Mutating a minibinder against a Chlorobiaceae 8-oxo-dGTP diphosphatase

The surface that the binder covers on this 8-oxo-dGTP diphosphatase from Chlorobiaceae is made mostly of loops. It runs from a cysteine-bearing segment near the enzyme's N-terminus, across hydrophobic side chains on its strands, to loops carrying histidines and glutamates. The binder is a helical protein of 66 residues.

Target sequence: MHTFTFCPKCGTPLQEAVIENRDRQQCPACSWIHYRNPLPVTIAFARNQDDELLVIRRAHPPAENEWALPGGFLETGETPEEGCLRELLEETSLKGRVEGLIGAYHRENEMYGSLLVIAYKIIVHTPEIRINHEVHEAGFYHPDALPDIRIPLHNQIISDAASLVSPGSLR

Starting binder: MKITREQALKLFEYLYKKYHPELAKDEELFYKRYKEFMKYYDENLENSGEDEYESYEEIEEFVKSR

Predicted complex (target, then binder):
Amino acid sequence: MHTFTFCPKCGTPLQEAVIENRDRQQCPACSWIHYRNPLPVTIAFARNQDDELLVIRRAHPPAENEWALPGGFLETGETPEEGCLRELLEETSLKGRVEGLIGAYHRENEMYGSLLVIAYKIIVHTPEIRINHEVHEAGFYHPDALPDIRIPLHNQIISDAASLVSPGSLR
Amino acid sequence: MKITREQALKLFEYLYKKYHPELAKDEELFYKRYKEFMKYYDENLENSGEDEYESYEEIEEFVKSR
Repeated sequence: MHTFTFCPKCGTPLQEAVIENRDRQQCPACSWIHYRNPLPVTIAFARNQDDELLVIRRAHPPAENEWALPGGFLETGETPEEGCLRELLEETSLKGRVEGLIGAYHRENEMYGSLLVIAYKIIVHTPEIRINHEVHEAGFYHPDALPDIRIPLHNQIISDAASLVSPGSLR
Repeated sequence: MKITREQALKLFEYLYKKYHPELAKDEELFYKRYKEFMKYYDENLENSGEDEYESYEEIEEFVKSR
């Protein structure tokens, strides 16, 4: 799934090659090489001042109509933190700040191939959601009353975010 | 967020196989359709300012109409 059939530069069918001691795809016509670098994505675990979690319902594939954490592709020229805040702003009009890194994850996506997913804990400090056309609906929810999130990675991020909070252990 | 040319071409391959799985096995036809999409992309979508899902819908429509 992480392969091209045709060269994205010139359209010529790709061939297998060994390049820098790795199996890669190379165009025999224009010498383009598919290095198979994962695409970077950021995901926001964003909470308001009442510790409610922001979730969105996706408007488009992949996972169309599913509840999810906000996020999107990182762009050149921005830090991962900047990209995460930009996606949050674009999708929901919310402003916040990065509180910390939750983790980095590998994901396979049928549409885009290999992904590097970077998840941040964010504190939102503006109150009003205004969604864009990437999102059907969005809201802040108490942890006990979240919509049903069926995306396995997003549930893992939520679980990992909870583990970053000091447990209330008295032992 | 903008989709890159590489991402658009990968998405075309994915959608073509999704909607035309038997036709995708015809290597000559698949190659021809890929070249047609490359030309369509260069003429209509490059520098359009469309975001990722607007591009998805456009590519999906292109694939379904063939």

All structures and binding changes described here are computational predictions, not experimental observations. Each trial mutates the working design, meaning the best so far, and is compared with it.

Trial 1 combines R5→F in the first helix with Y34→M in the third. Next to the working design, this variant is predicted to bind the target far worse. The binder's R5 hydrogen-bonds to the backbone of target P8, while its Y34 bonds to the backbone of target F6 and C7 and rests against F6 and G11. The variant cannot be placed reliably on the target. Neither new side chain can donate a hydrogen bond, a plausible cause, though their effects cannot be separated. Both mutations are dropped.

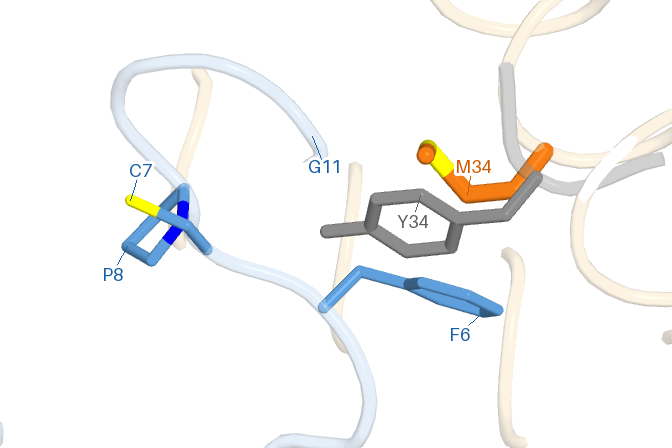
Y34→M near target F6, C7, P8 and G11, with the old side chain in gray, the new one in orange and target residues in blue. The close-ups each come from a single predicted structure, whose polar contacts are dashed; some don't hold up in repeat predictions, and the text doesn't count them.

Trial 2 makes M1→D at the binder's N-terminus. With it, the binder likely ranks alongside the working design in predicted binding. Methionine lies against target F73 and E75. Aspartate instead bonds to E75 through its own backbone, but brings negative charge near target E87 and E134. Gain and cost may cancel, and M1 stays.

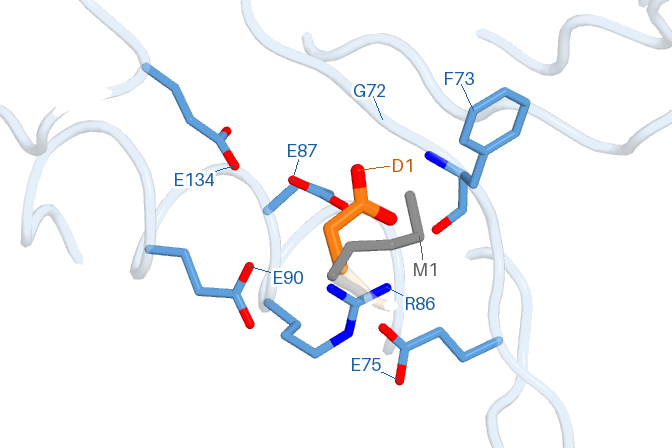
M1→D among target F73, E75, E87 and E134.

Trial 3 makes Y31→H in the third helix, which is predicted to render the binder more potent at binding the target. Histidine keeps tyrosine's contacts with target F6 and P13 and adds a hydrogen bond to the backbone of target G11. The smaller ring seems to bring a polar nitrogen within reach of the loop, outweighing the loss of binder K35's bond to the backbone of target C10. H31 joins the working design.

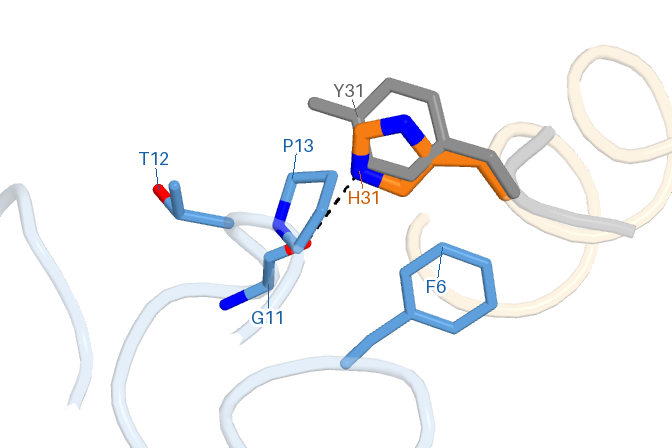
Y31→H beside target F6, G11 and P13.

Trial 4 pairs E13→R with Y14→M in the first helix. Next to the working design, the variant is expected to bind far worse. The binder's E13 touches target F4 and T5 and hydrogen-bonds to the T5 side chain and the backbone of T5 and F6. Its Y14 leans on target E110 and M111. The model finds no dependable placement for the variant. Replacing a hydrogen-bond acceptor with a long, positive donor could explain this, but the lost ring may contribute too. Neither mutation is kept.

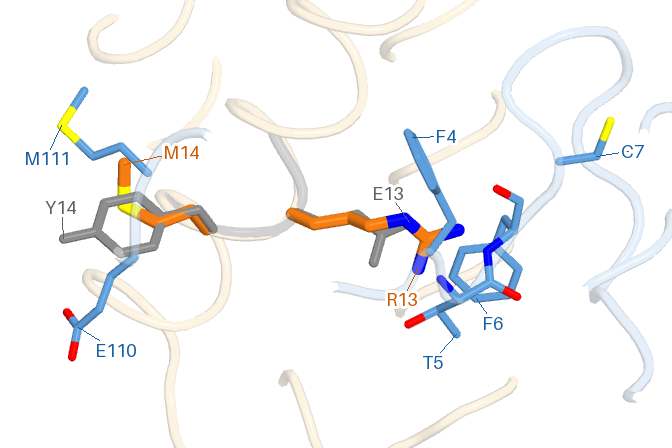
E13→R and Y14→M, with the variant laid onto the earlier design's pose near target F4, T5, F6, E110 and M111.

Trial 5 introduces K35→Y and M38→F in the third helix. With these, the binder likely ranks below the working design in modelled affinity. Binder K35 only grazes target G11, whereas tyrosine sits against it and bonds to the backbone of target C10. Phenylalanine extends the contact of binder M38 from target C10 and G11 to P8 and K9. These added contacts do not explain the decline, though the rigid rings may fit this tight turn awkwardly. Both are discarded.

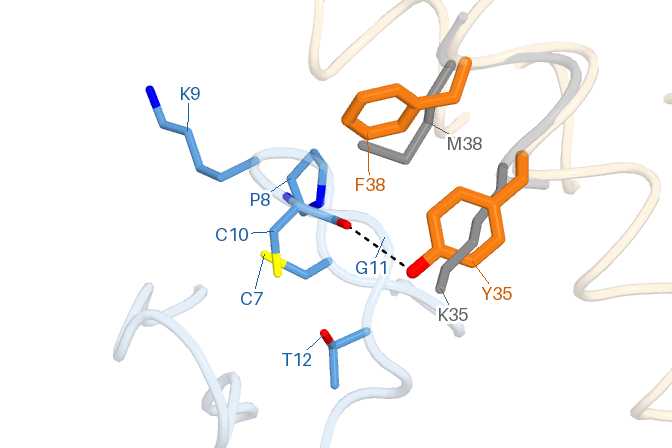
M38→F and K35→Y along target P8, K9, C10 and G11.

Trial 6 makes M38→Q, which is computed to leave the binder less potent. Glutamine gives up methionine's packing against target C10 and G11 and hydrogen-bonds to the backbone of target C7 and P8. Binder Y34 and K35 also regain bonds to the loop. An amide must shed water to enter an interface, and the new bonds may not repay that cost and the lost nonpolar contact. M38 remains.

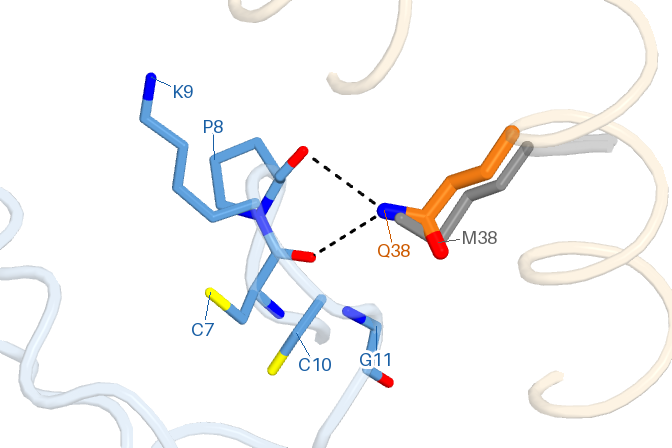
M38→Q next to target C7, P8, C10 and G11.

Trial 7 makes E6→T in the first helix. The variant is predicted to bind as well as the working design. Glutamate touches target P8, and threonine touches both P8 and F4. The extra contact apparently counts for little, so E6 is retained.

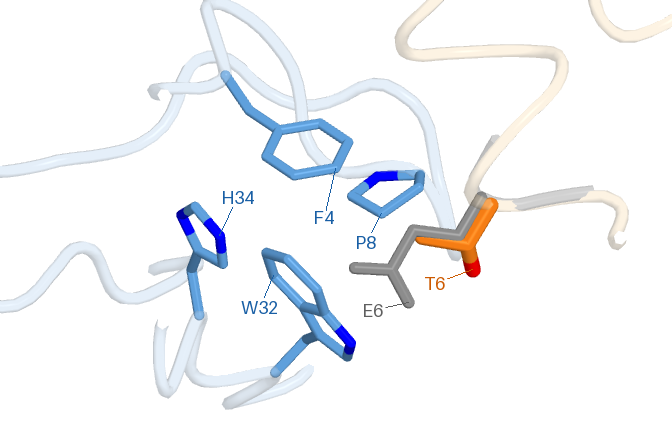
E6→T near target F4, P8 and W32.

Trial 8 combines M38→L with D51→Q, in the loop before the fourth helix. With both, the binder likely ranks level with the working design in computed binding. Leucine keeps contact with target C10 but not G11. Glutamine loses aspartate's hydrogen bond to target H133 and finds no lasting partner. Leucine may preserve enough of methionine's nonpolar character, although new contacts from binder M1, I3 and R5 could be masking a loss. Neither mutation is adopted.

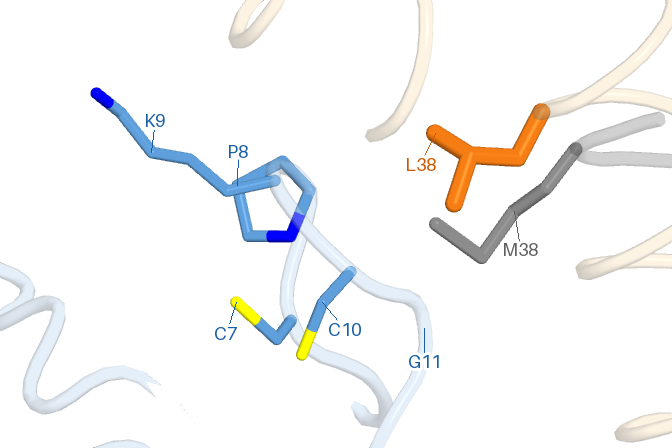
M38→L beside target C10 and G11.

Trial 9 makes E52→D in the fourth helix, leaving predicted potency about unchanged. Glutamate lies against target F73 and hydrogen-bonds to target Y112, while the shorter aspartate hardly reaches either. This suggests that those contacts contribute little. The working design keeps E52.

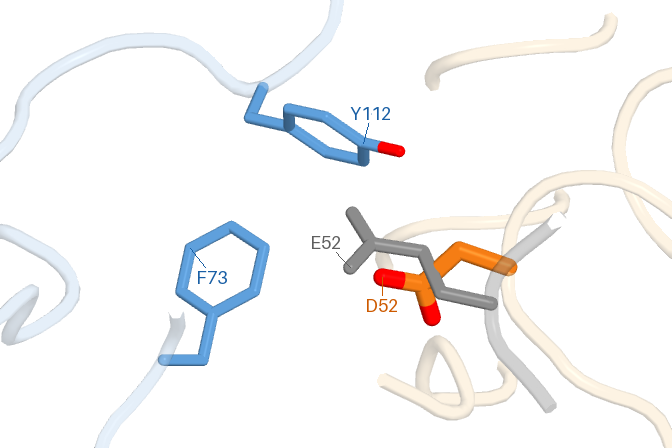
E52→D facing target F73 and Y112.

Trial 10 pairs M1→G with K35→L. Next to the working design, this variant is predicted to bind better. Glycine gives up methionine's contacts with target F73 and E75 and bonds through its backbone to target E87. Binder K2 now makes a backbone bond to E75, and binder I3 settles against target F73 and Y112. Leucine, meanwhile, rests on target G11, which lysine only brushed. A flexible terminus may suit the acidic patch, and a nonpolar side chain the turn, but neither can be credited alone. Both are carried forward.

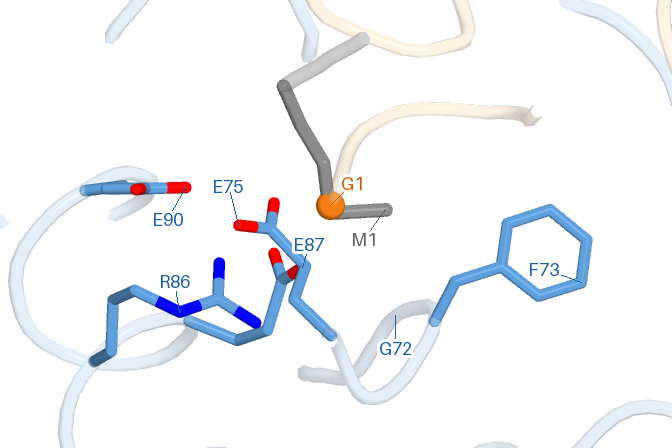
M1→G near target F73, E75 and E87.

Trial 11 makes L9→F and K10→G in the first helix. With these, the binder likely ranks above the working design in predicted affinity. Phenylalanine meets target P8, as leucine did, while glycine loses lysine's contact with target H2 and most of that with F4. Binder E6 gains a hydrogen bond to target W32, and binder M38 spreads onto target P8 and K9, although binder I3, E6 and F30 give up some packing. Aromatic rings pair well with proline, and removing the lysine may let the helix settle differently; either could matter. Both enter the working design.

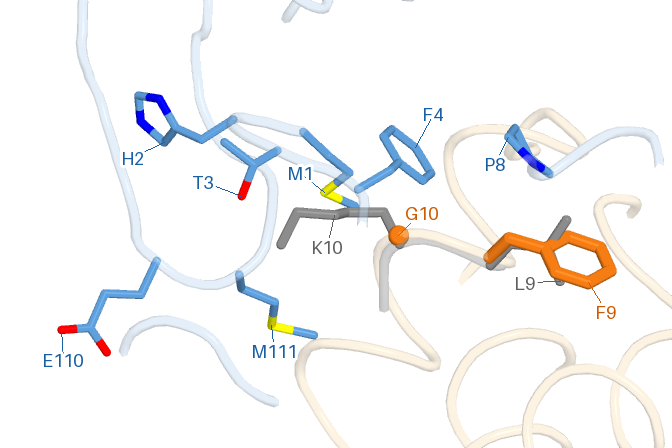
K10→G and L9→F near target H2, F4 and P8.

Trial 12 makes E13→K, which is predicted to render the binder far less potent. Lysine still bonds to target T5 and reaches the backbone of target T3, but it loses glutamate's bonds to the backbone of T5 and F6 and its packing against F4 and T5. A carboxylate can accept hydrogen bonds from backbone NH groups, which neither lysine nor arginine can do. That reading fits trial 4 too, and here the position is tested alone. E13 stays.

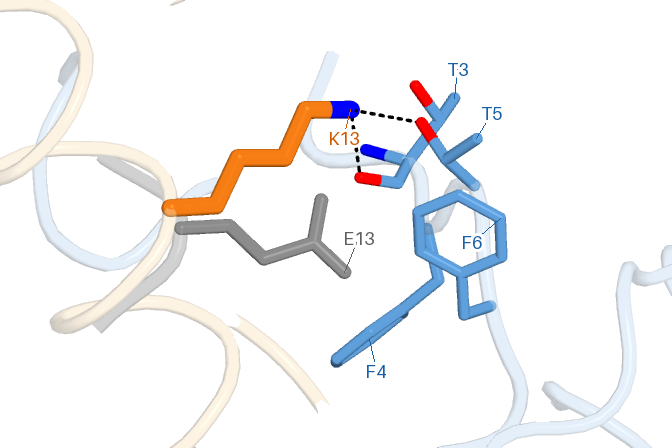
E13→K along target T3, F4, T5 and F6.

Trial 13 makes Y53→F in the fourth helix. The variant is expected to bind about as well as the working design. Tyrosine lies against target H60 and H133, whereas phenylalanine holds no persistent contact. Binder E57 picks up a hydrogen bond to H60, which may compensate, or this edge may simply matter little. Y53 is retained.

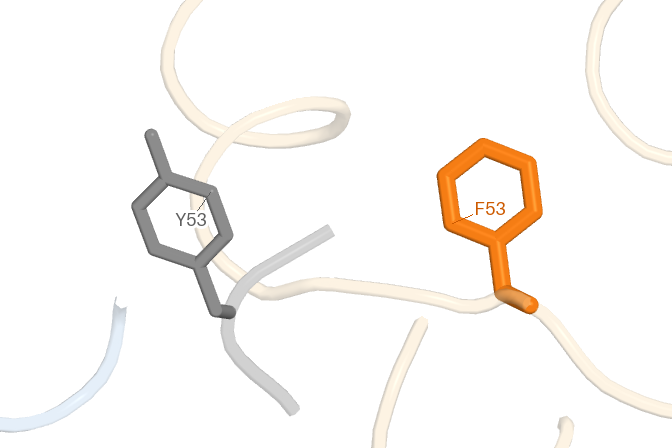
Y53→F, with the old binder laid onto the new pose and no target residue close enough to be drawn.

Trial 14 combines E6→D with Y14→L. With these, the binder likely ranks below the working design in modelled binding. Aspartate still touches target W32 but loses glutamate's hydrogen bond to it. Leucine keeps tyrosine's contact with target M111 but not with E110. Binder K2 and I3 also lose packing against target E75 and F73. Shorter reach at either mutated position could be responsible, and both mutations are dropped.

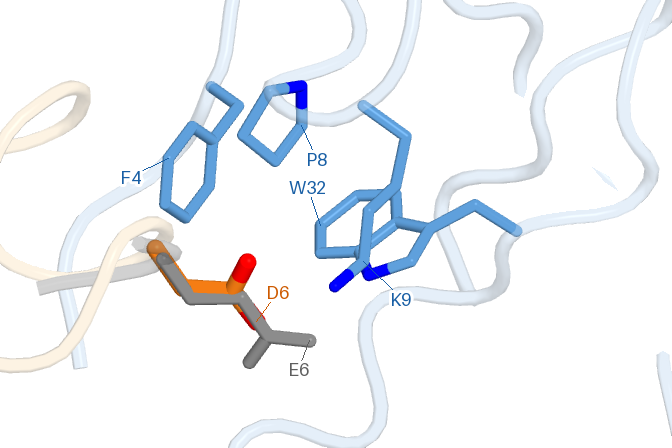
E6→D near target P8 and W32.

Trial 15 pairs Y14→I with D51→S, which is computed to make the binder less potent. Isoleucine, like leucine, reaches target M111 but not E110. Serine removes a negative charge near target E134 and only skims H133 and E134. Because losing D51 was tolerated in trial 8, the missing tyrosine is the likelier cause, though no trial changes it alone. The working design is unchanged.

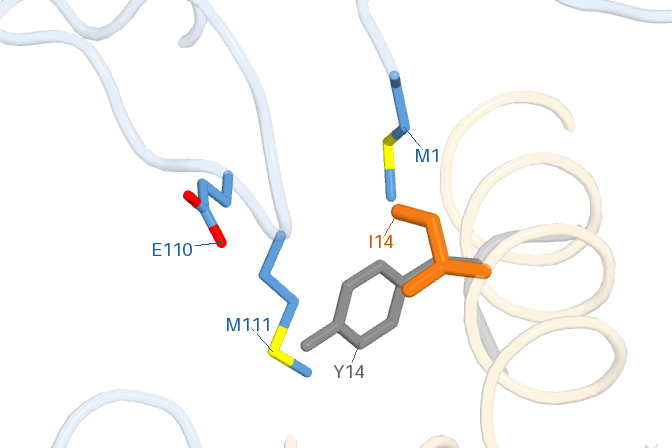
Y14→I beside target E110 and M111.

Trial 16 makes Y53→Q. Next to the working design, the variant is predicted to bind about equally well. Glutamine keeps tyrosine's contacts with target H60 and H133, adds E134, and hydrogen-bonds to H60, as binder E57 now does too. Since losing contacts here in trial 13 and gaining them now have similar outcomes, the position seems permissive. Y53 stays.

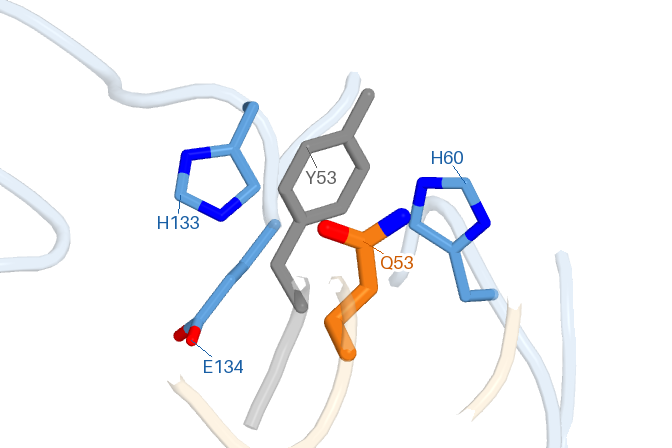
Y53→Q among target H60, H133 and E134.

Trial 17 makes Q7→M in the first helix. With it, the binder likely ranks above the working design in predicted affinity. Glutamine touches only target L39, while methionine also reaches target F73 and Y112. A flexible nonpolar chain probably suits this cluster of leucine and aromatic rings better than an amide does. M7 is kept.

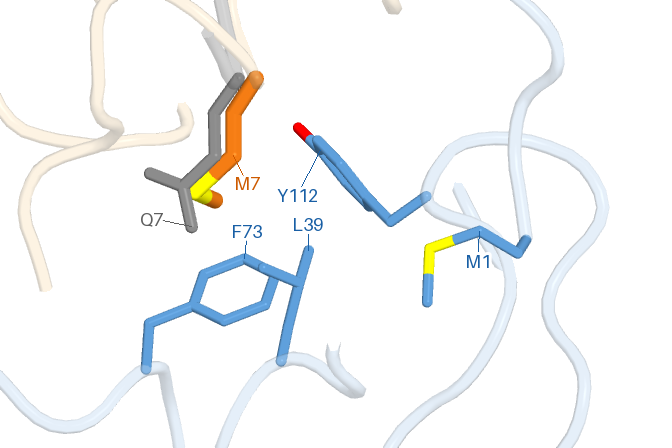
Q7→M against target L39, F73 and Y112.

The best design overall carries M1→G, Q7→M, L9→F, K10→G, Y31→H and K35→L. It is predicted to bind far better than the starting binder, and its interface is modelled with confidence.

Final binder: GKITREMAFGLFEYLYKKYHPELAKDEELFHKRYLEFMKYYDENLENSGEDEYESYEEIEEFVKSR

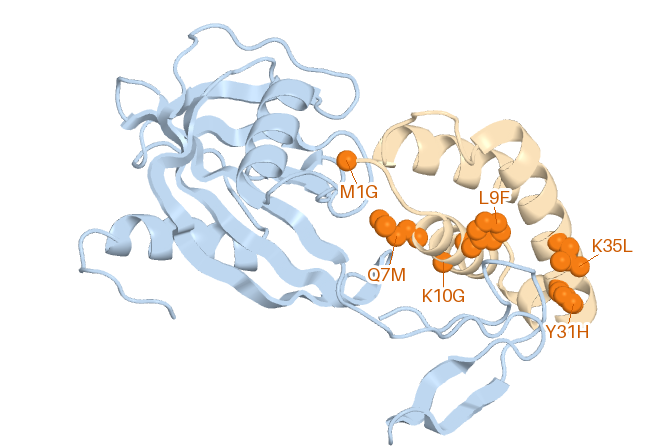
The whole final complex, with the target in pale blue, the binder in pale orange and side chains that differ from the start as orange spheres.

The predictions favor a binder that satisfies the exposed backbone of the target's N-terminal loop. The clearest preference is for glutamate at binder position 13, facing target T5 and F6. Histidine at binder position 31 adds a bond to target G11, and binder R5 and Y34 look worth preserving as donors, although they were only replaced together.

Around those bonds, the predictions favor nonpolar contact: methionine at binder position 7 against target L39, F73 and Y112, methionine or perhaps leucine at 38 against target C10, and probably tyrosine at 14 across target E110 and M111. Binder G1 with L35, and F9 with G10, are supported only as pairs. Binder positions 51 to 53 appear tolerant and offer no gain in these trials.

The predictions argue against a positive residue at binder position 13, a polar amide at 38, aromatic rings at 35 and 38 together and, less certainly, an aliphatic side chain at 14. On this surface, added contacts alone do not ensure better predicted binding; what seems to count is whether each side chain's chemistry matches the patch it faces.